Designing a minibinder against a Bacteroidota alanine acetyltransferase

Our target is alanine acetyltransferase from Bacteroidota, or possibly one domain of it, with this sequence: MTPISLPLITERLMIREIKTSDAPFFLELFNSKGWIEFIGDRNIKSIKDAEIVLKEKYLSSYVDNGFGSYLVLEKETQKPIGTCGVYKRSDLDHPDLGFAFLDNQVGKGYGIESSKAVLEYVTSNFTIQELYAFTLRTNPRSIHLLEKLGFKENGTYKPEGDDETLLLFTFEIF

The minibinder we start from has this sequence: MAEIELNDRVRDIRVAILGDPDSRNEDGEIVYKVLIFVTVIDPDGDEYFKILQLFVPESEMGSVDDQVAELVNRFIRENY

A model of the two together, with the target as the first chain:
Amino acid sequence: MTPISLPLITERLMIREIKTSDAPFFLELFNSKGWIEFIGDRNIKSIKDAEIVLKEKYLSSYVDNGFGSYLVLEKETQKPIGTCGVYKRSDLDHPDLGFAFLDNQVGKGYGIESSKAVLEYVTSNFTIQELYAFTLRTNPRSIHLLEKLGFKENGTYKPEGDDETLLLFTFEIF
Amino acid sequence: MAEIELNDRVRDIRVAILGDPDSRNEDGEIVYKVLIFVTVIDPDGDEYFKILQLFVPESEMGSVDDQVAELVNRFIRENY
Repeated sequence: MTPISLPLITERLMIREIKTSDAPFFLELFNSKGWIEFIGDRNIKSIKDAEIVLKEKYLSSYVDNGFGSYLVLEKETQKPIGTCGVYKRSDLDHPDLGFAFLDNQVGKGYGIESSKAVLEYVTSNFTIQELYAFTLRTNPRSIHLLEKLGFKENGTYKPEGDDETLLLFTFEIF
Repeated sequence: MAEIELNDRVRDIRVAILGDPDSRNEDGEIVYKVLIFVTVIDPDGDEYFKILQLFVPESEMGSVDDQVAELVNRFIRENY
């Protein structure tokens, strides 16, 4: 048995669990143009607010599920650039892949690079039969990334409490 | 000994072999989960990432390379 373990190391990236000390980066990410436009404004205005979100929604997933969303860093500089990971929603049978990067880090192939590593990690360490992914129809970059990862569009999903209907993508393990 | 060659549309392949000594079949053999992380080029030249899996009894692990190649090649024939 040779499990893939954290931190994940790729050609250009290091991927690790989120810590509360990452809150300054997450404050920047949550307020980025891309995050607000395609994920939504969470009204997070301080490092303290970001710390609370990390503890309640991100760090708790590692305890509850063993997996979660991860911090993506440039390997050489150790500069945080985005997130990539797997999230388990209570109303869904399968976890979903999610990623988000700072606006100036989009279009460099980091989404593909990090997602492949995360997919290899979670399928190697956890029992996963299928993965979901969600994105707005108005987010062609995310749609193209999901298609390149081998996801297929397969309906829609409307999260409880949200006004927006999302495209549902599925990834089968054959 | 590996006799089956991978299809030319495979751009990259990695294999993870996972065993659980407490997970055994009816014959008492450990059954390995073999995960295959493959990047495939479709007829239009686009790359797609795929994950395939096999469940291989320990007595059949000597042919796992051929089993992997056969599964990958079949997947490509059926989907690309």

Every structure and every verdict on binding here is a prediction from a computed model, and none is a measurement.

The first candidate puts phenylalanine in place of the binder's Tyr48 and tyrosine in place of its Phe75. Tyr48, on strand 3, rests against the target's Glu147 and Lys148, while Phe75, on helix 1, meets the target's Phe174. Predicted binding is about the same, so the starting design remains the parent, our best design so far. Both new rings keep the old partners, which suggests that the hydroxyl matters little at either site.

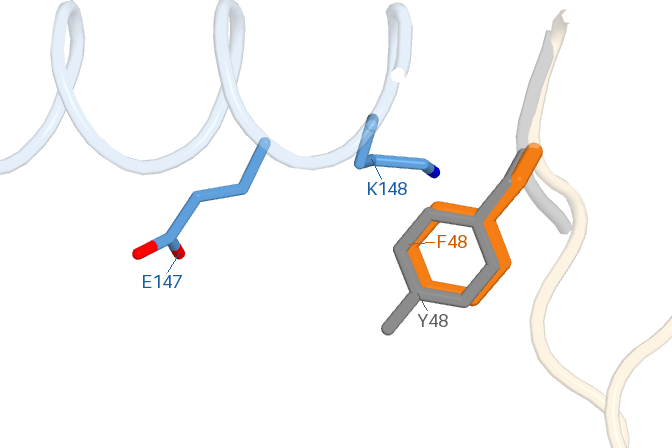
Phenylalanine in place of Tyr48 beside Glu147 and Lys148, with the old side chain gray, the new one orange and target residues blue. Here and below, any dashes link polar atoms that lie close in one sampled model; the discussion ignores those that don't recur across predictions.

Next we have arginine in place of Ile17, and leucine in place of both Phe37 and Phe75. Ile17 only grazes the target's Met1; Phe37, on strand 2, lies against its Glu120, and Phe75 against its Phe174. This is a poorer predicted binder, and we keep the parent. The model cannot place it reliably, so we have no new contacts to read. Losing the aromatic surfaces may be costly, but the added charge could also be responsible.

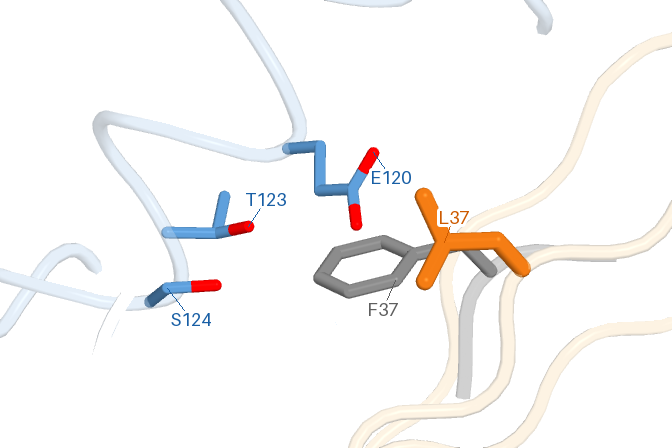
Leucine in place of Phe37, near the target's Glu120, Thr123 and Ser124.

Now take glutamine in place of Lys33, alanine in place of Thr39 and serine in place of Phe75. The first two, on strand 2, just brush the target's Thr123 and Lys116 respectively. Predicted binding is much weaker, with no dependable binding position, and the mutations are dropped. Since Phe75 has the firmest contact, one suspects that a small polar serine leaves the target's Phe174 uncovered, though we cannot separate the effects.

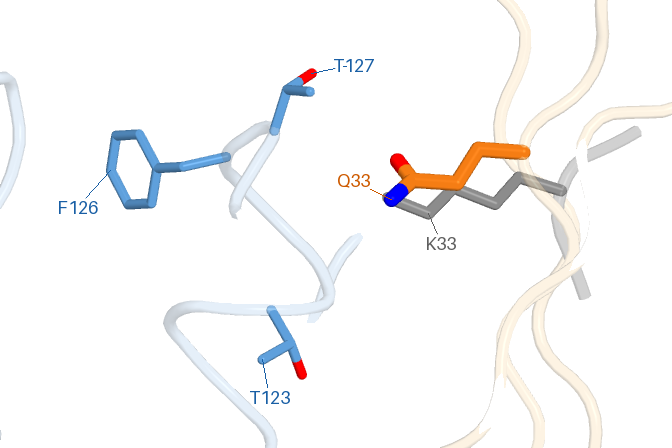
Glutamine in place of Lys33, with the target's Thr123, Phe126 and Thr127.

Consider aspartate in place of Glu26, a loop residue with no lasting target contact, together with tyrosine in place of Phe75, the partner of the target's Phe174. The modelled interface is essentially unchanged, and the parent stays. Asp26 makes no steady contact either, and Tyr75 again meets Phe174. Either ring appears to serve there.

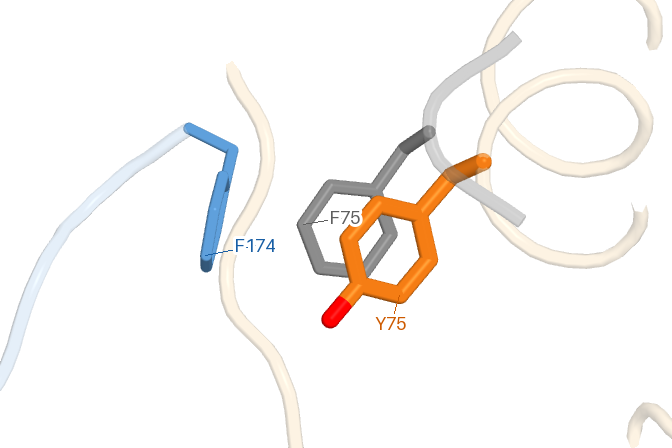
Tyrosine in place of Phe75, next to the target's Phe174.

Here is a single mutation, glutamine in place of Glu47, which sits on strand 3 and scarcely reaches the target's Lys148. Expected affinity hardly moves, so we leave it behind. Gln47 is just as marginal, suggesting that the negative charge contributes little. Elsewhere, the binder's Phe49 gains contact with the target's Glu120, while its Lys50 comes near the like charge of the target's Lys152.

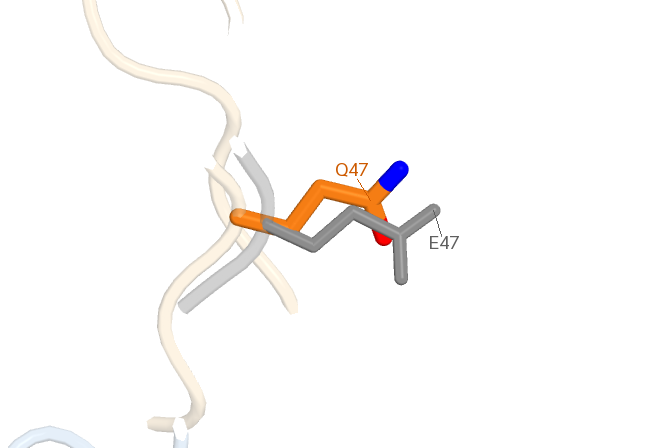
Glutamine in place of Glu47, with no target residue near enough to be drawn.

We turn to histidine in place of Phe37 and glutamate in place of Tyr48, replacing the rings that lie against the target's Glu120 and its Glu147 and Lys148. The modelled interface deteriorates, and the parent stands. How this candidate would dock is uncertain. Histidine is smaller and more polar than phenylalanine, and glutamate could be repelled by Glu147 even while attracted to Lys148; either might explain the loss.

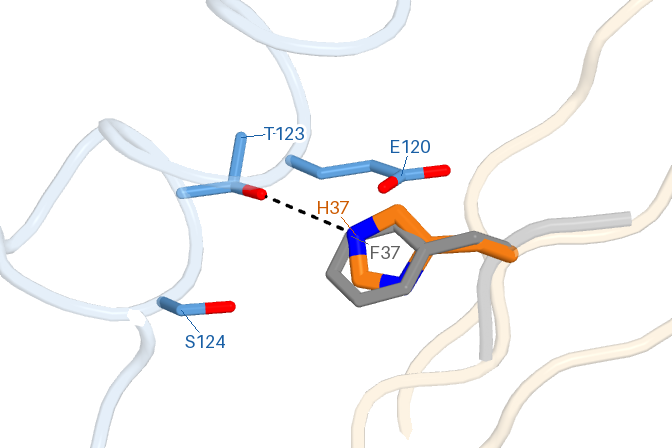
Histidine in place of Phe37, near the target's Glu120, Thr123 and Ser124.

What about arginine in place of Phe37 on its own, facing that same target Glu120? This mutation is expected to reduce affinity sharply, and it is discarded. No trustworthy complex emerges. You might imagine a salt bridge, but a glutamate also has nonpolar carbons, and the likely lesson is that a flat hydrophobic ring covers them better than a flexible, charged chain.

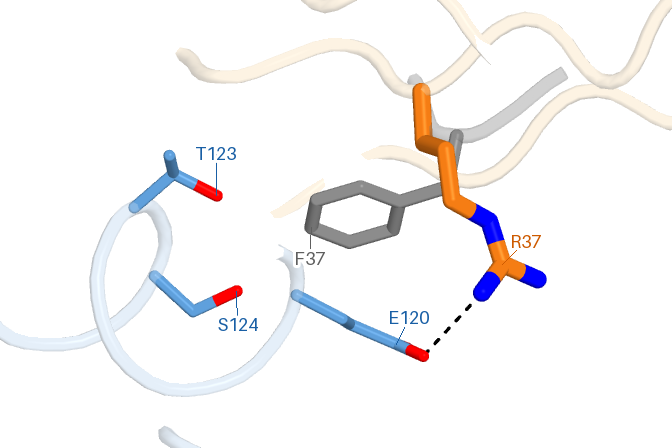
Arginine in place of Phe37, with the target's Glu120, Thr123 and Ser124.

The next candidate has lysine in place of Tyr48 and asparagine in place of Phe49. Tyr48 borders the target's Glu147 and Lys148. Phe49 nestles among its Lys116, Leu119, Leu149 and Phe171, and forms a backbone hydrogen bond with Lys148. The candidate is predicted to bind far more weakly, so the parent is unchanged. Its placement is again unreliable. Asparagine probably cannot fill that largely hydrophobic pocket, although lysine beside the target's Lys148 may hurt too.

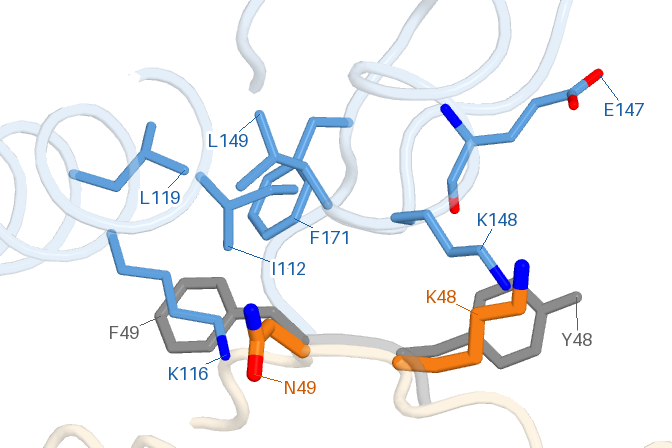
Lysine in place of Tyr48 and asparagine in place of Phe49, overlaid on the parent's pose near target residues including Lys116, Leu119, Lys148 and Leu149.

Now we see arginine in place of Lys33 and alanine in place of Glu47, residues that only skim the target's Thr123 and Lys148 respectively. Predicted binding holds about level, and neither mutation goes forward. Arg33 brushes the target's Thr123, Ile128 and Ile173, and Ala47 remains barely in reach of Lys148. Such glancing contacts seem to count for little.

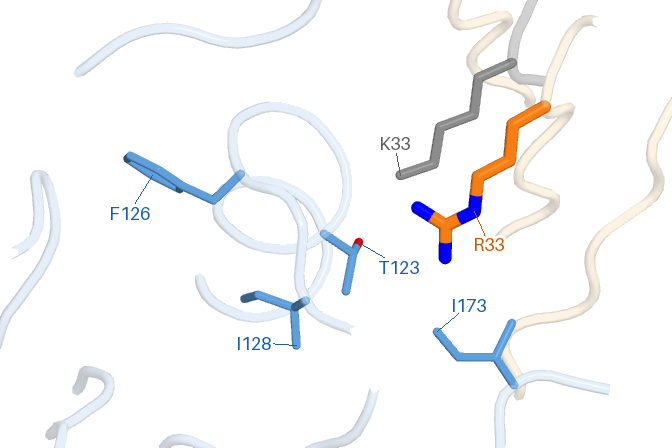
Arginine in place of Lys33, among the target's Thr123, Phe126, Ile128 and Ile173.

Take phenylalanine in place of both Asp20 and Tyr48. Asp20, on strand 1, has no steady partner, while Tyr48 lies along the target's Glu147 and Lys148. The modelled interface improves greatly, and this becomes the parent. Phe48 keeps the old contacts, and Phe20 settles against the target's Thr2, Pro3 and Ser124. The binder's Leu18 shifts from Ser124 to Ile4, and its Lys33 now hydrogen bonds to the backbone of Thr123 and Phe126. Meanwhile the binder loses its salt bridge from Arg14 to Glu120 and its backbone bond from Phe49 to Lys148. Phe48 appeared earlier in a neutral pair, so the likelier cause is Phe20 engaging the target's N-terminal segment, though it is never tested alone.

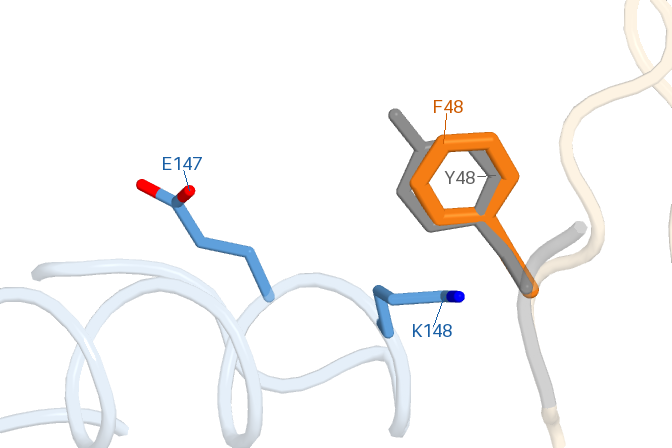
Phenylalanine in place of Tyr48, beside the target's Glu147 and Lys148.

Onto this parent go glycine in place of Ala16, isoleucine in place of Val68 and tyrosine in place of Phe75. Ala16 on strand 1 and Val68 on helix 1 have no regular target contact; Phe75 touches the target's Phe174. Predicted binding is stronger, and all three are carried forward. Tyr75 keeps its partner, and the other two still have none. The binder's Phe49 gains backbone bonds to the target's Lys148 and Gly150, and its Lys50 bonds to the backbone of Glu172. Lost are the links from binder Phe20 to Thr2, Lys33 to Phe126 and Phe48 to Glu147. Perhaps the strands sit slightly differently, but the contacts do not reveal which mutation helps.

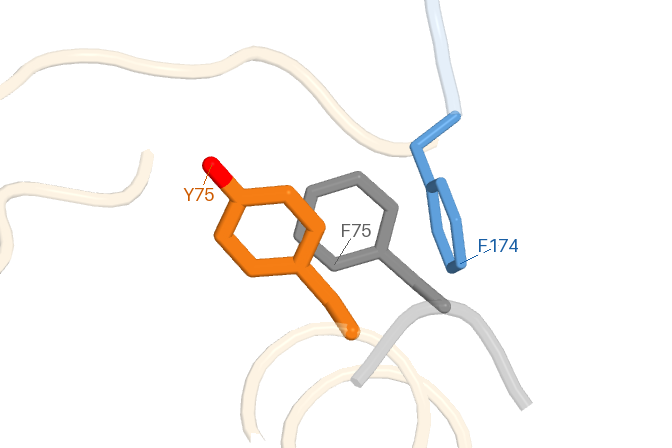
Tyrosine in place of Phe75, alongside the target's Phe174.

Then comes alanine in place of Lys50, with valine in place of Ala69. Lys50, on strand 3, supplies that hydrogen bond to the target's Glu172, and Ala69, on helix 1, has no stable target contact. The result is a better predicted binder and our new parent. Neither new residue steadily touches the target. The binder's Glu78 now reaches Phe174, while its Asp46 loses a salt bridge to Lys148 and its Phe49 loses the bond to Gly150. These contacts do not readily explain the gain. Removing a positive charge once seen near the target's Lys152 is one possibility.

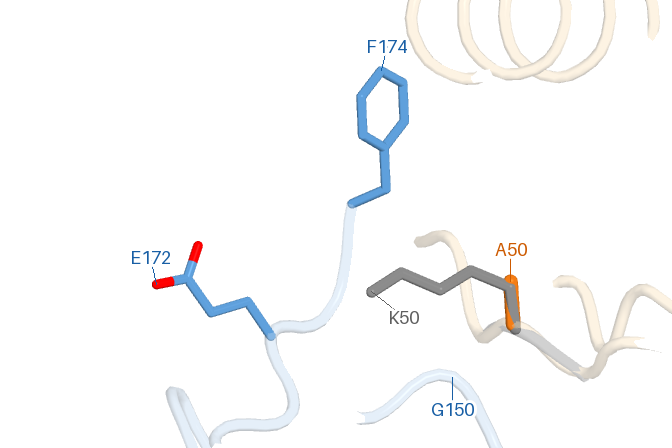
Alanine in place of Lys50, near the target's Gly150, Glu172 and Phe174.

Now consider asparagine in place of Leu35, a strand 2 residue pressed against the target's Thr123 and Ser124. This candidate is predicted to bind more tightly, and it takes over as parent. Asn35 hydrogen bonds to both of those side chains and to the backbone of Thr123. The binder's Lys33 also engages Ser124 and its Phe20 reaches Met1, although its Ile51 lets go of Ile173. Here the credit belongs to one mutation. A short amide plausibly satisfies hydroxyl groups that leucine can only cover.

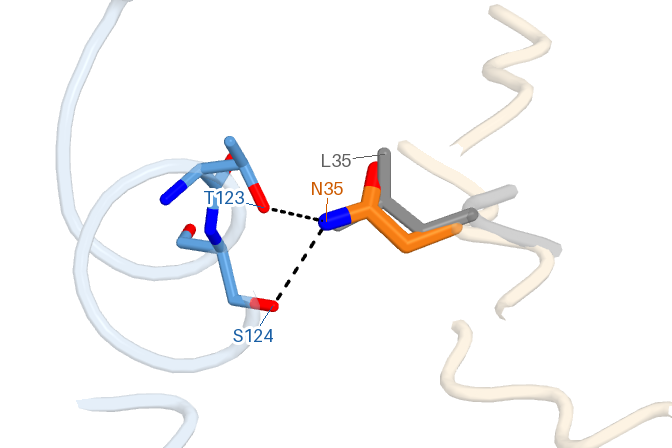
Asparagine in place of Leu35, facing the target's Thr123 and Ser124.

We follow with glutamine in place of Asn35 and tryptophan in place of Phe37, enlarging the residues that bond to the target's Thr123 and Ser124 and cover its Glu120. Predicted binding is far weaker, so we retain the parent. Gln35 holds Thr123 but loses Ser124. Trp37 touches Glu120 and Ser124 and bonds to Thr123, and the binder's Arg14 regains its salt bridge. However, binder Leu18 leaves Ile4, and Phe20 leaves Met1 and Pro3. The combined bulk may push strand 1 away from the target's N-terminal segment.

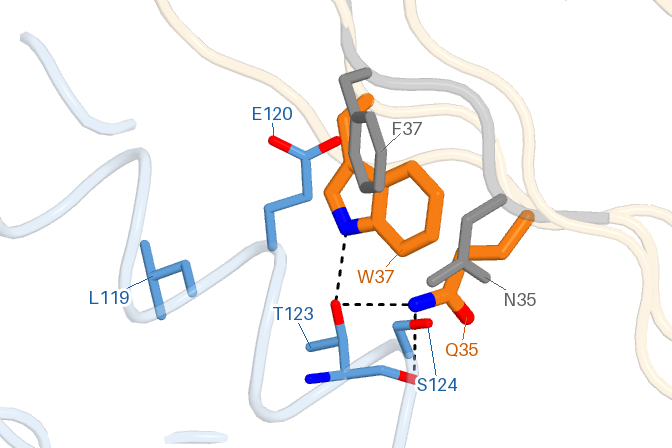
Glutamine in place of Asn35 and tryptophan in place of Phe37, with the target's Leu119, Glu120, Thr123 and Ser124.

Another candidate carries methionine in place of Phe49 and phenylalanine in place of Leu52, both on strand 3. Phe49 contacts the target's Lys116, Leu119, Glu120 and Leu149, and Leu52 its Phe174. The modelled interface deteriorates badly, and the parent survives. Met49 keeps Lys116, Leu149 and the backbone bond to Lys148, but misses Leu119 and Glu120. Phe52 still meets Phe174, but the binder's Leu71 and Arg74 no longer do, and its Asp46, bridged to Lys148 in the parent, loses that link. Methionine may underfill the pocket, and the larger Phe52 may crowd out its neighbours.

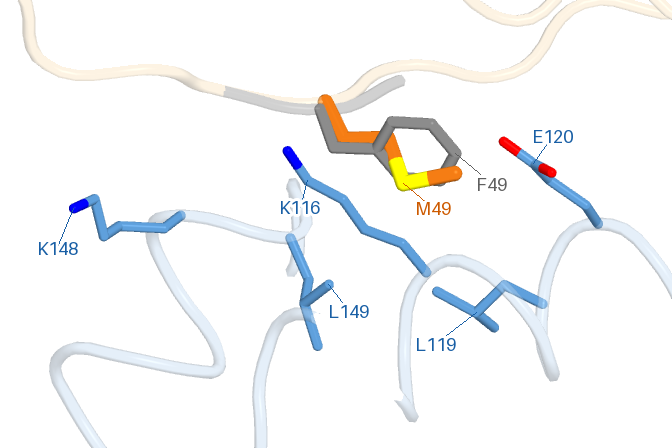
Methionine in place of Phe49, among the target's Lys116, Leu119, Glu120, Lys148 and Leu149.

The best design overall is therefore the parent that gains Asn35, also carrying Gly16, Phe20, Phe48, Ala50, Ile68, Val69 and Tyr75. Its interface is confidently modelled, and it is a far better predicted binder than our starting point. Here is its sequence: MAEIELNDRVRDIRVGILGFPDSRNEDGEIVYKVNIFVTVIDPDGDEFFAILQLFVPESEMGSVDDQIVELVNRYIRENY

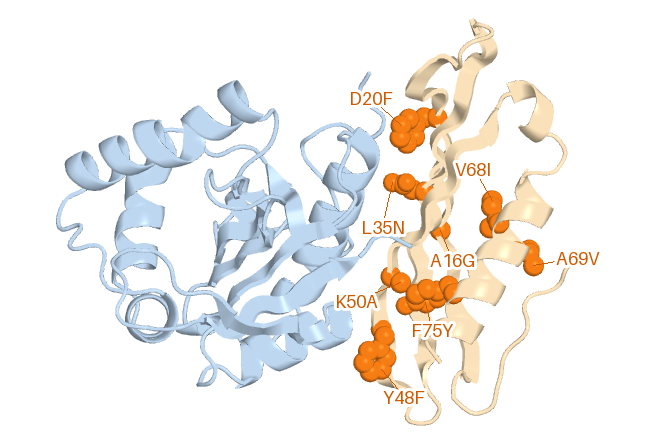
The final complex, with the target pale blue, the binder pale orange and the side chains that differ from the start as orange spheres.

So what does this target want? The predictions favor a binder whose strand 3 makes backbone hydrogen bonds to the target's Lys148 and Phe174, with phenylalanine at binder position 49 filling the pocket by Leu119 and Leu149, and Ile51 lying against Leu119, Thr123 and Phe171. They favor phenylalanine at 37 over the target's Glu120, and either phenylalanine or tyrosine at 48 and 75, where 75 joins Leu52 around the target's Phe174. Hydrophobic residues at binder positions 18 and 20 suit the target's N-terminal segment, while the polar patch at Thr123 and Ser124 favors asparagine at 35, supported by Lys33.

The predictions argue most directly against arginine at 37. With less certainty, because the mutations come in groups, they discourage giving up the rings at 48, 49 and 75, replacing Phe37 with anything else tried, or adding bulk at 35 and 52. They also give little reason to chase salt bridges here, since fitting each side chain's size and polarity to its patch appears to matter more.